Target, a BrnT family toxin from Alphaproteobacteria: MDVEYDEDKRRRILAERGLDVALAAEIWEGPHLDFPDMRQDYRENRIVTVGYIGARLAIVVWTERGSRRRVISMRKANEREKRKYAPDLAGRD

Starting binder, a 74-residue minibinder: DDDDDDEKAFSRKLAKRFLKFAQKRAKRRGLDKDELVKLFRRTLKNYLNYVMDDPTPEMVKRAKQIIKKVLKEQ

Backbone model:
Amino acid sequence: MDVEYDEDKRRRILAERGLDVALAAEIWEGPHLDFPDMRQDYRENRIVTVGYIGARLAIVVWTERGSRRRVISMRKANEREKRKYAPDLAGRD
Amino acid sequence: DDDDDDEKAFSRKLAKRFLKFAQKRAKRRGLDKDELVKLFRRTLKNYLNYVMDDPTPEMVKRAKQIIKKVLKEQ
Repeated sequence: MDVEYDEDKRRRILAERGLDVALAAEIWEGPHLDFPDMRQDYRENRIVTVGYIGARLAIVVWTERGSRRRVISMRKANEREKRKYAPDLAGRD
Repeated sequence: DDDDDDEKAFSRKLAKRFLKFAQKRAKRRGLDKDELVKLFRRTLKNYLNYVMDDPTPEMVKRAKQIIKKVLKEQ
């Protein structure tokens, strides 16, 4: 899977959050859920993916660019999001 | 302010966009109608959990009612 991203933004996210955007492809390699982001970009379809990067539950916002996925942002899930999404990702309803 | 109809129309319009998202994924994956409905409901639920910190049971019930109405129109 090919991802692309802004290199300056990758450096900031790594420095501030300890997350490496270059590793974002991991979120799609394991259990994950996707839904469209209807709040942020009314002209370009953005997708929110919730899944795991390493052992961390993470949230990636991205958009399709042909066969590549453009990563717009990446962060750790907060405690509310972990509570809401972790059971669903484990296959529990 | 009496925008209840706008709120319902917005929620139904939103649900239709999520159905379209789910339909595109279902076609790509070869899902049947029951699997499409599950994907649609799950997708919208996960979005609402993303944008709402603490949705009340009443808000969840209304979202489910809108989903049922949108699915009946298909």

The site spans the target's strand residues L33, F35, I47 and V48, nearby P36, M38 and R39, and helical residues from R80 to D88. The binder meets it mainly with helices 1 and 2. Every structure and binding outcome here comes from computation, not measurement.

## Variant 1: F21Y and Y47F

What do F21Y and Y47F do to binding?

Prediction: They weaken it. Binder F21 rests against target F35, P36 and I47, whereas tyrosine keeps only P36, perhaps because its hydroxyl fits poorly. Binder F47 retains target F35 and M38 and adds D37 and R39, but binder R42 loses its salt bridge to target D88. Neither replacement can be blamed alone.

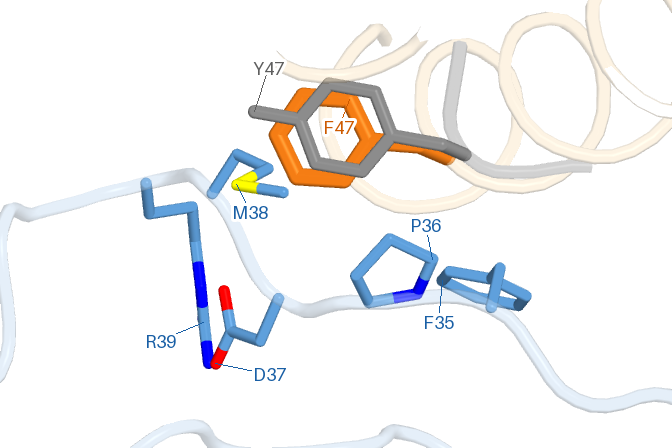
Y47F near target F35, M38 and R39, with the old side chain gray, the new one orange and target residues blue. Each close-up shows one of several predicted models, with close polar atoms joined by dashes; the discussion ignores those that don't recur across predictions.

## Variant 2: Y50V

Is Y50V worth pursuing for binding?

Prediction: No, it binds far worse. Binder Y50, in helix 2, lies against target F35, R39 and V48 and hydrogen-bonds to R39. Valine yields no reliable pose and is probably too short to span these residues.

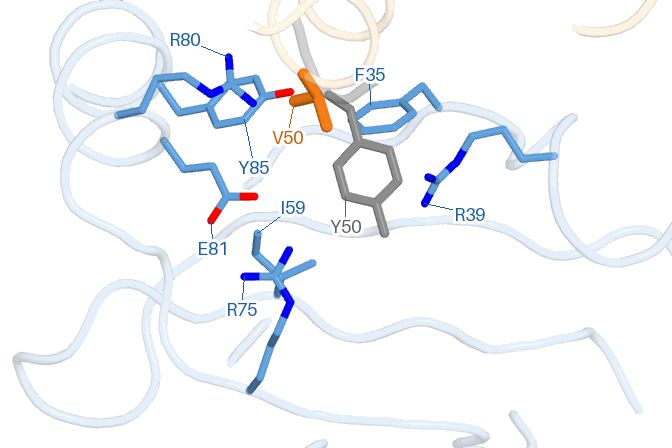
Y50V laid onto the earlier pose, near target F35, R39 and Y85.

## Variant 3: Y50N

What is Y50N likely to do to binding?

Prediction: Likely diminish it greatly. No convincing complex emerges. Asparagine can hydrogen-bond, but that apparently cannot replace a broad ring against target F35 and V48.

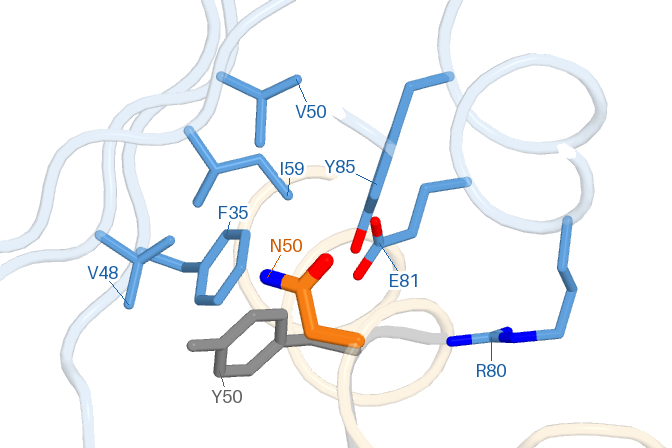
Y50N laid onto the earlier pose, near target F35, V48 and Y85.

## Variant 4: F18L and N46G

Which binds more strongly, the variant with F18L and N46G or the running best?

Prediction: The variant appears stronger. In binder helix 1, L18 covers target P36 and M38 as phenylalanine did. In helix 2, G46 gives up asparagine's packing on target L33, F35 and Y85 but keeps the backbone hydrogen bond with Y85. Binder K45 takes over from R42 in pairing with target D88, and binder R28 pairs with target E64. Glycine may let the helix settle differently, though its effect is not isolated. Both replacements carry forward.

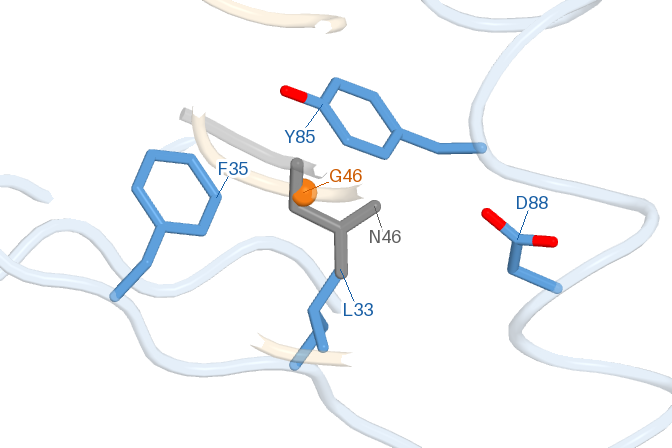
N46G near target L33, F35, Y85 and D88.

## Variant 5: Y47R

Is Y47R favourable or unfavourable for binding?

Prediction: Strongly unfavourable. Binder Y47 sits against target F35 and M38, and with arginine the pose becomes uncertain. A flexible, charged chain probably suits this nonpolar patch poorly, especially beside target R39.

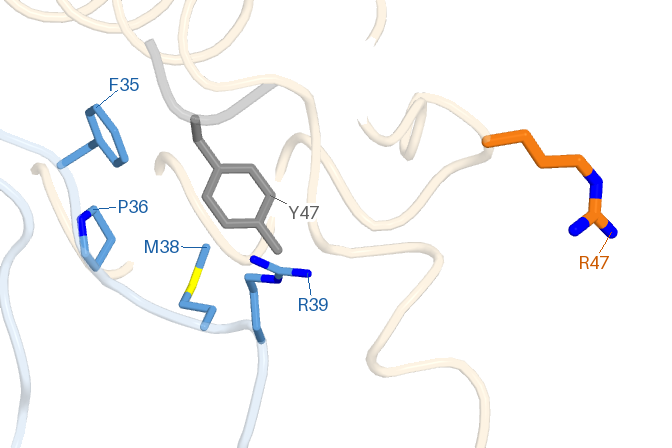
Y47R laid onto the earlier pose, near target F35, M38 and R39.

## Variant 6: F21L

Does F21L hurt binding?

Prediction: Yes, severely. In the running best, binder F21 touches target D34, F35, P36 and I47. Leucine gives no dependable pose, suggesting that this spot needs phenylalanine's shape as well as its nonpolar character.

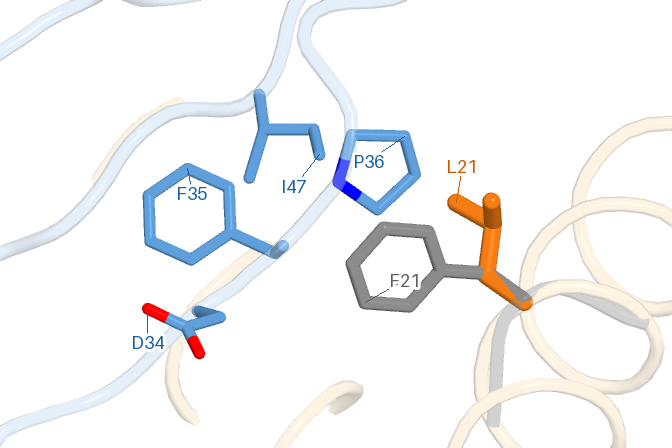
F21L laid onto the earlier pose, near target D34, F35, P36 and I47.

## Variant 7: K8S and L44A

What do K8S and L44A do to binding?

Prediction: They strengthen it. Neither binder position, 8 in a loop or 44 in helix 2, touches the target steadily before or after. Elsewhere, binder N49 gains a backbone hydrogen bond with target K84, and binder R42 no longer sits near the like-charged target R92. Any effect seems indirect, and both replacements are kept.

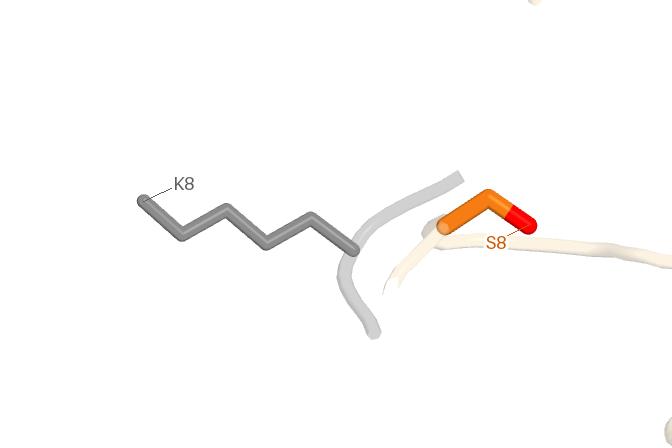
K8S, with no target residue close enough to be drawn.

## Variant 8: Y50S and D53W

Are Y50S and D53W worth pursuing for binding?

Prediction: No, the variant binds far worse. It has no trustworthy pose. Serine removes the binder's ring from target F35, R39 and V48, while tryptophan adds bulk where binder D53 only grazed target R80 and K84. Earlier results at position 50 make serine a suspect, leaving tryptophan's part unknown.

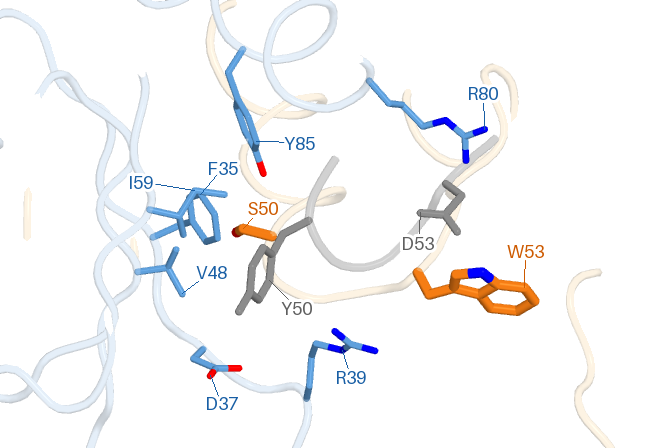
Y50S and D53W laid onto the earlier pose, near target F35, R39, V48 and R80.

## Variant 9: T43N

What is T43N likely to do to binding?

Prediction: Likely diminish it sharply. Binder T43, in helix 2, nestles against target F35, and asparagine leaves the complex poorly defined. Threonine's compact shape and methyl group may suit the space beside that ring.

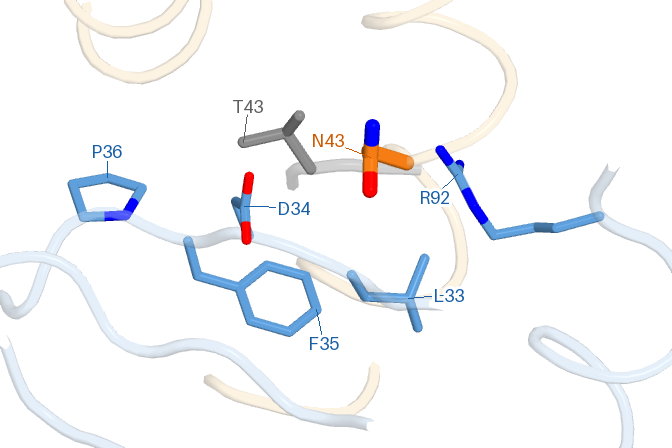
T43N near target L33, F35 and P36.

## Variant 10: L18D and Y50L

Which binds more strongly, the variant with L18D and Y50L or the running best?

Prediction: The running best, by a wide margin. The variant finds no credible pose. Aspartate brings charge to the binder's contact with nonpolar target P36 and M38, and leucine removes the ring beside target F35 and V48. Either could be responsible.

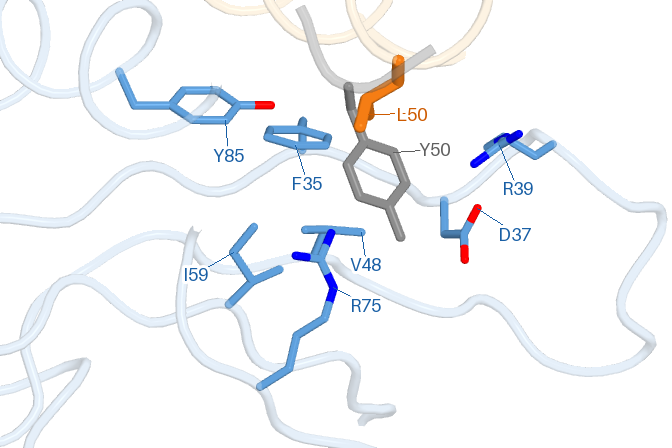
Y50L laid onto the earlier pose, near target F35, R39 and V48.

## Variant 11: T43I and K68D

Are T43I and K68D favourable or unfavourable for binding?

Prediction: Strongly unfavourable. Binder I43 meets target P36 instead of F35, and the pose shifts. New hydrogen bonds form elsewhere, but binder F21 loses target D34, F35 and I47. Binder position 68, in helix 3, makes no steady contact either way, so the larger isoleucine is the likelier, though unproven, cause.

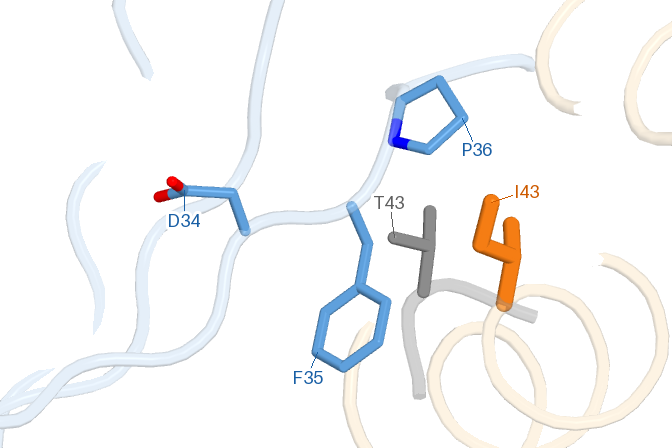
T43I near target D34, F35 and P36.

## Variant 12: D53P

Does D53P hurt binding?

Prediction: No, it helps. Binder D53, in the loop after helix 2, only brushes target R80 and K84 in the running best, whereas proline packs against R80. That contact, and perhaps a stiffer loop, seem to outweigh the backbone hydrogen bonds lost between binder N49 and M52 and target K84. D53P carries forward.

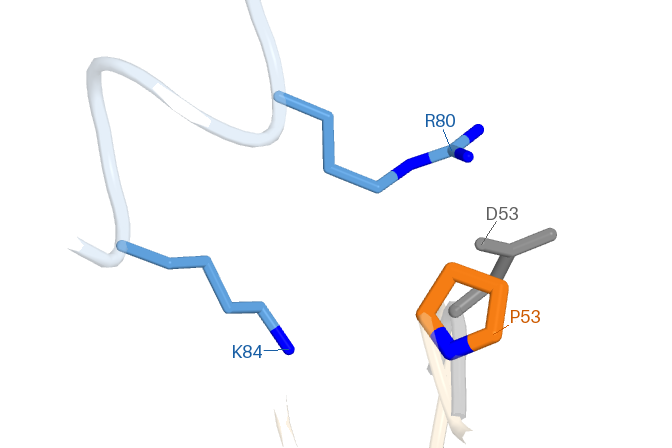
D53P near target R80 and K84.

## Variant 13: F21I

What does F21I do to binding?

Prediction: It weakens it greatly. Isoleucine keeps target D34, F35 and P36 but misses I47. The pose shifts, separating binder L18 from target M38 and binder R25 from target D34. Phenylalanine's reach may be what seats helix 1.

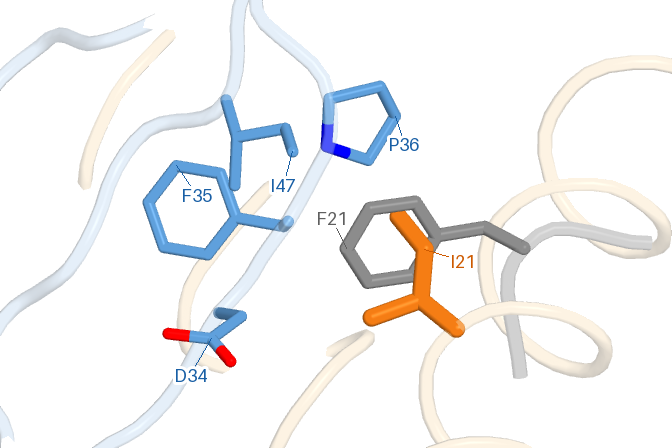
F21I near target D34, F35, P36 and I47.

## Variant 14: R17Y and N49Y

Are R17Y and N49Y worth pursuing for binding?

Prediction: No, the variant binds worse. Binder Y17, in helix 1, adds target P36 to arginine's contact with M38, while binder Y49 meets target K84 and Y85 as asparagine did. Binder L18 loses target M38 and binder R25 stops packing on target D34, so the added bulk may displace useful contacts.

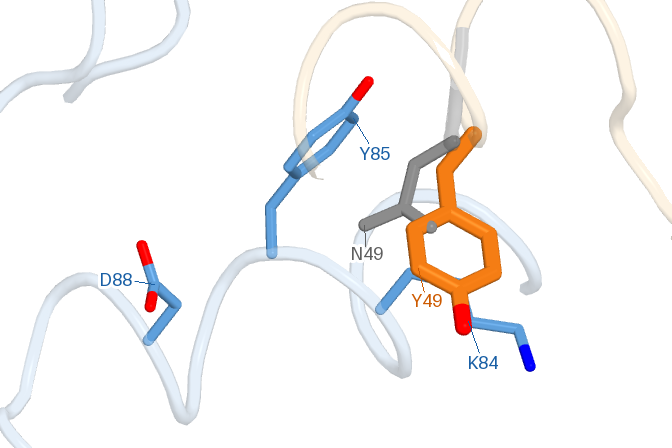
N49Y near target K84, Y85 and D88.

## Variant 15: D1S and Y50F

What are D1S and Y50F likely to do to binding?

Prediction: Likely enhance it. Binder F50 keeps tyrosine's packing on target F35, R39, V48 and I59 and the backbone hydrogen bond with Y85, losing the hydrogen bond to R39. The ring thus appears to matter more than the hydroxyl. Binder position 1 has no steady target contact before or after, but the credit cannot be separated. Both replacements stay.

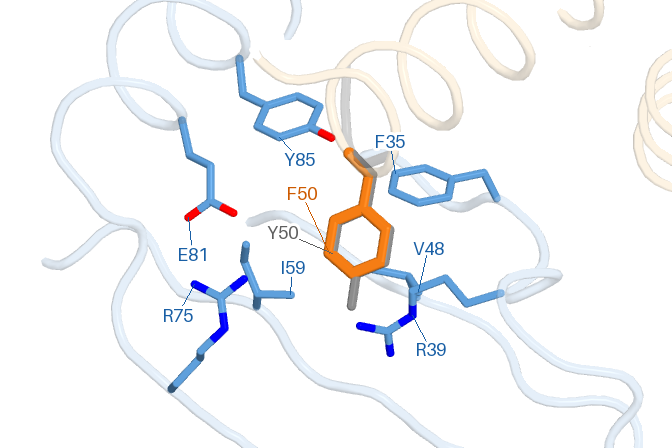
Y50F near target F35, R39, V48 and I59.

## Variant 16: V51D

Which binds more strongly, V51D or the running best?

Prediction: The running best. At binder position 51, in helix 2, valine and aspartate both make only glancing contact with target R39, and no salt bridge forms despite the opposite charges. The contacts do not explain the decline.

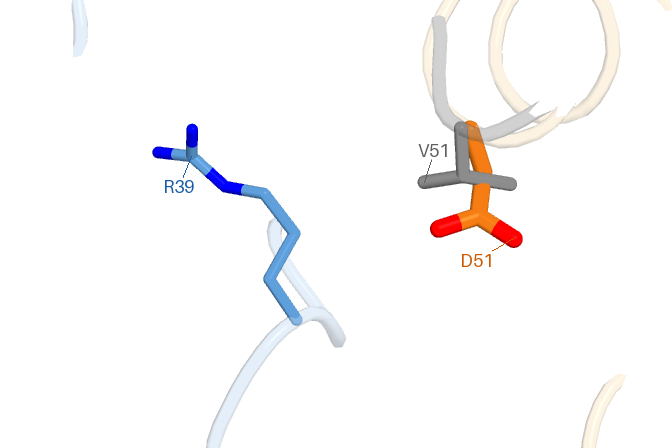
V51D near target R39.

## Variant 17: R25H and T43L

Are R25H and T43L favourable or unfavourable for binding?

Prediction: Unfavourable. Histidine loses binder R25's light touch from helix 1 on target D34, I47 and W62, and binder L43 rests on target L33 instead of F35. Either change could contribute.

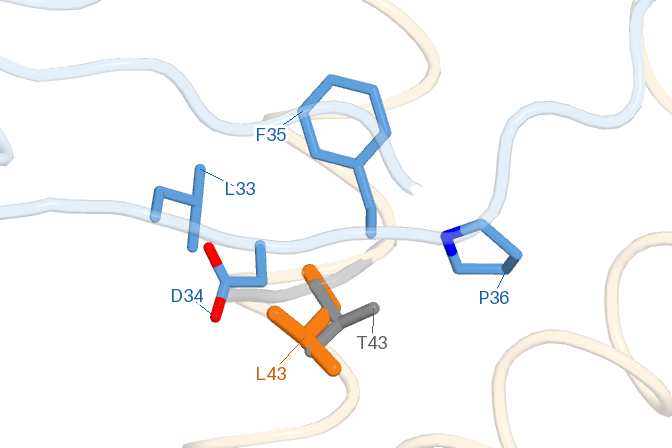
T43L near target L33, F35 and P36.

## What this target wants

The overall best is variant 15, carrying D1S, K8S, F18L, L44A, N46G, Y50F and D53P. Its modelled interface is confident, and it is predicted to bind far better than the start.

Final binder: SDDDDDESAFSRKLAKRLLKFAQKRAKRRGLDKDELVKLFRRTAKGYLNFVMPDPTPEMVKRAKQIIKKVLKEQ

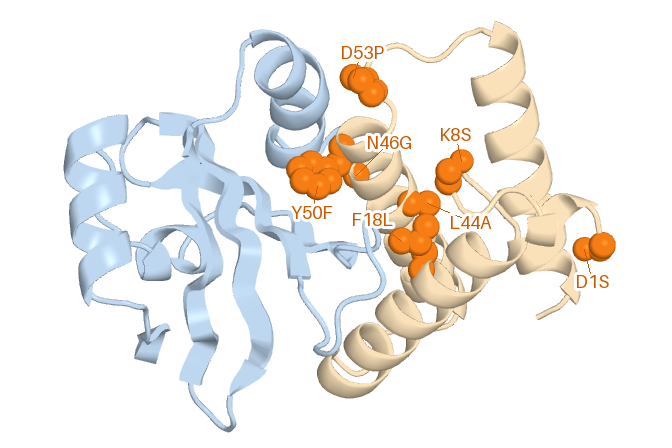
The final complex, with the target pale blue, the binder pale orange and side chains that differ from the start as orange spheres.

The predictions favour nonpolar packing around target F35, P36 and M38. On the binder, that means phenylalanine at 21 reaching target I47, compact threonine at 43, a ring at 47, and a ring at 50 against target F35, R39, V48 and I59. Binder L14, R17 and L18 cover target M38. Along the target's helical edge, the best design pairs K45 with target D88, holds G46 and N49 by target Y85, and rests P53 on target R80.

The predictions disfavour leucine or isoleucine at binder position 21, non-aromatic residues at 50, arginine at 47, aspartate at 51 and larger side chains at 43. New contacts appear to be a poor trade when they come with the loss of this central packing.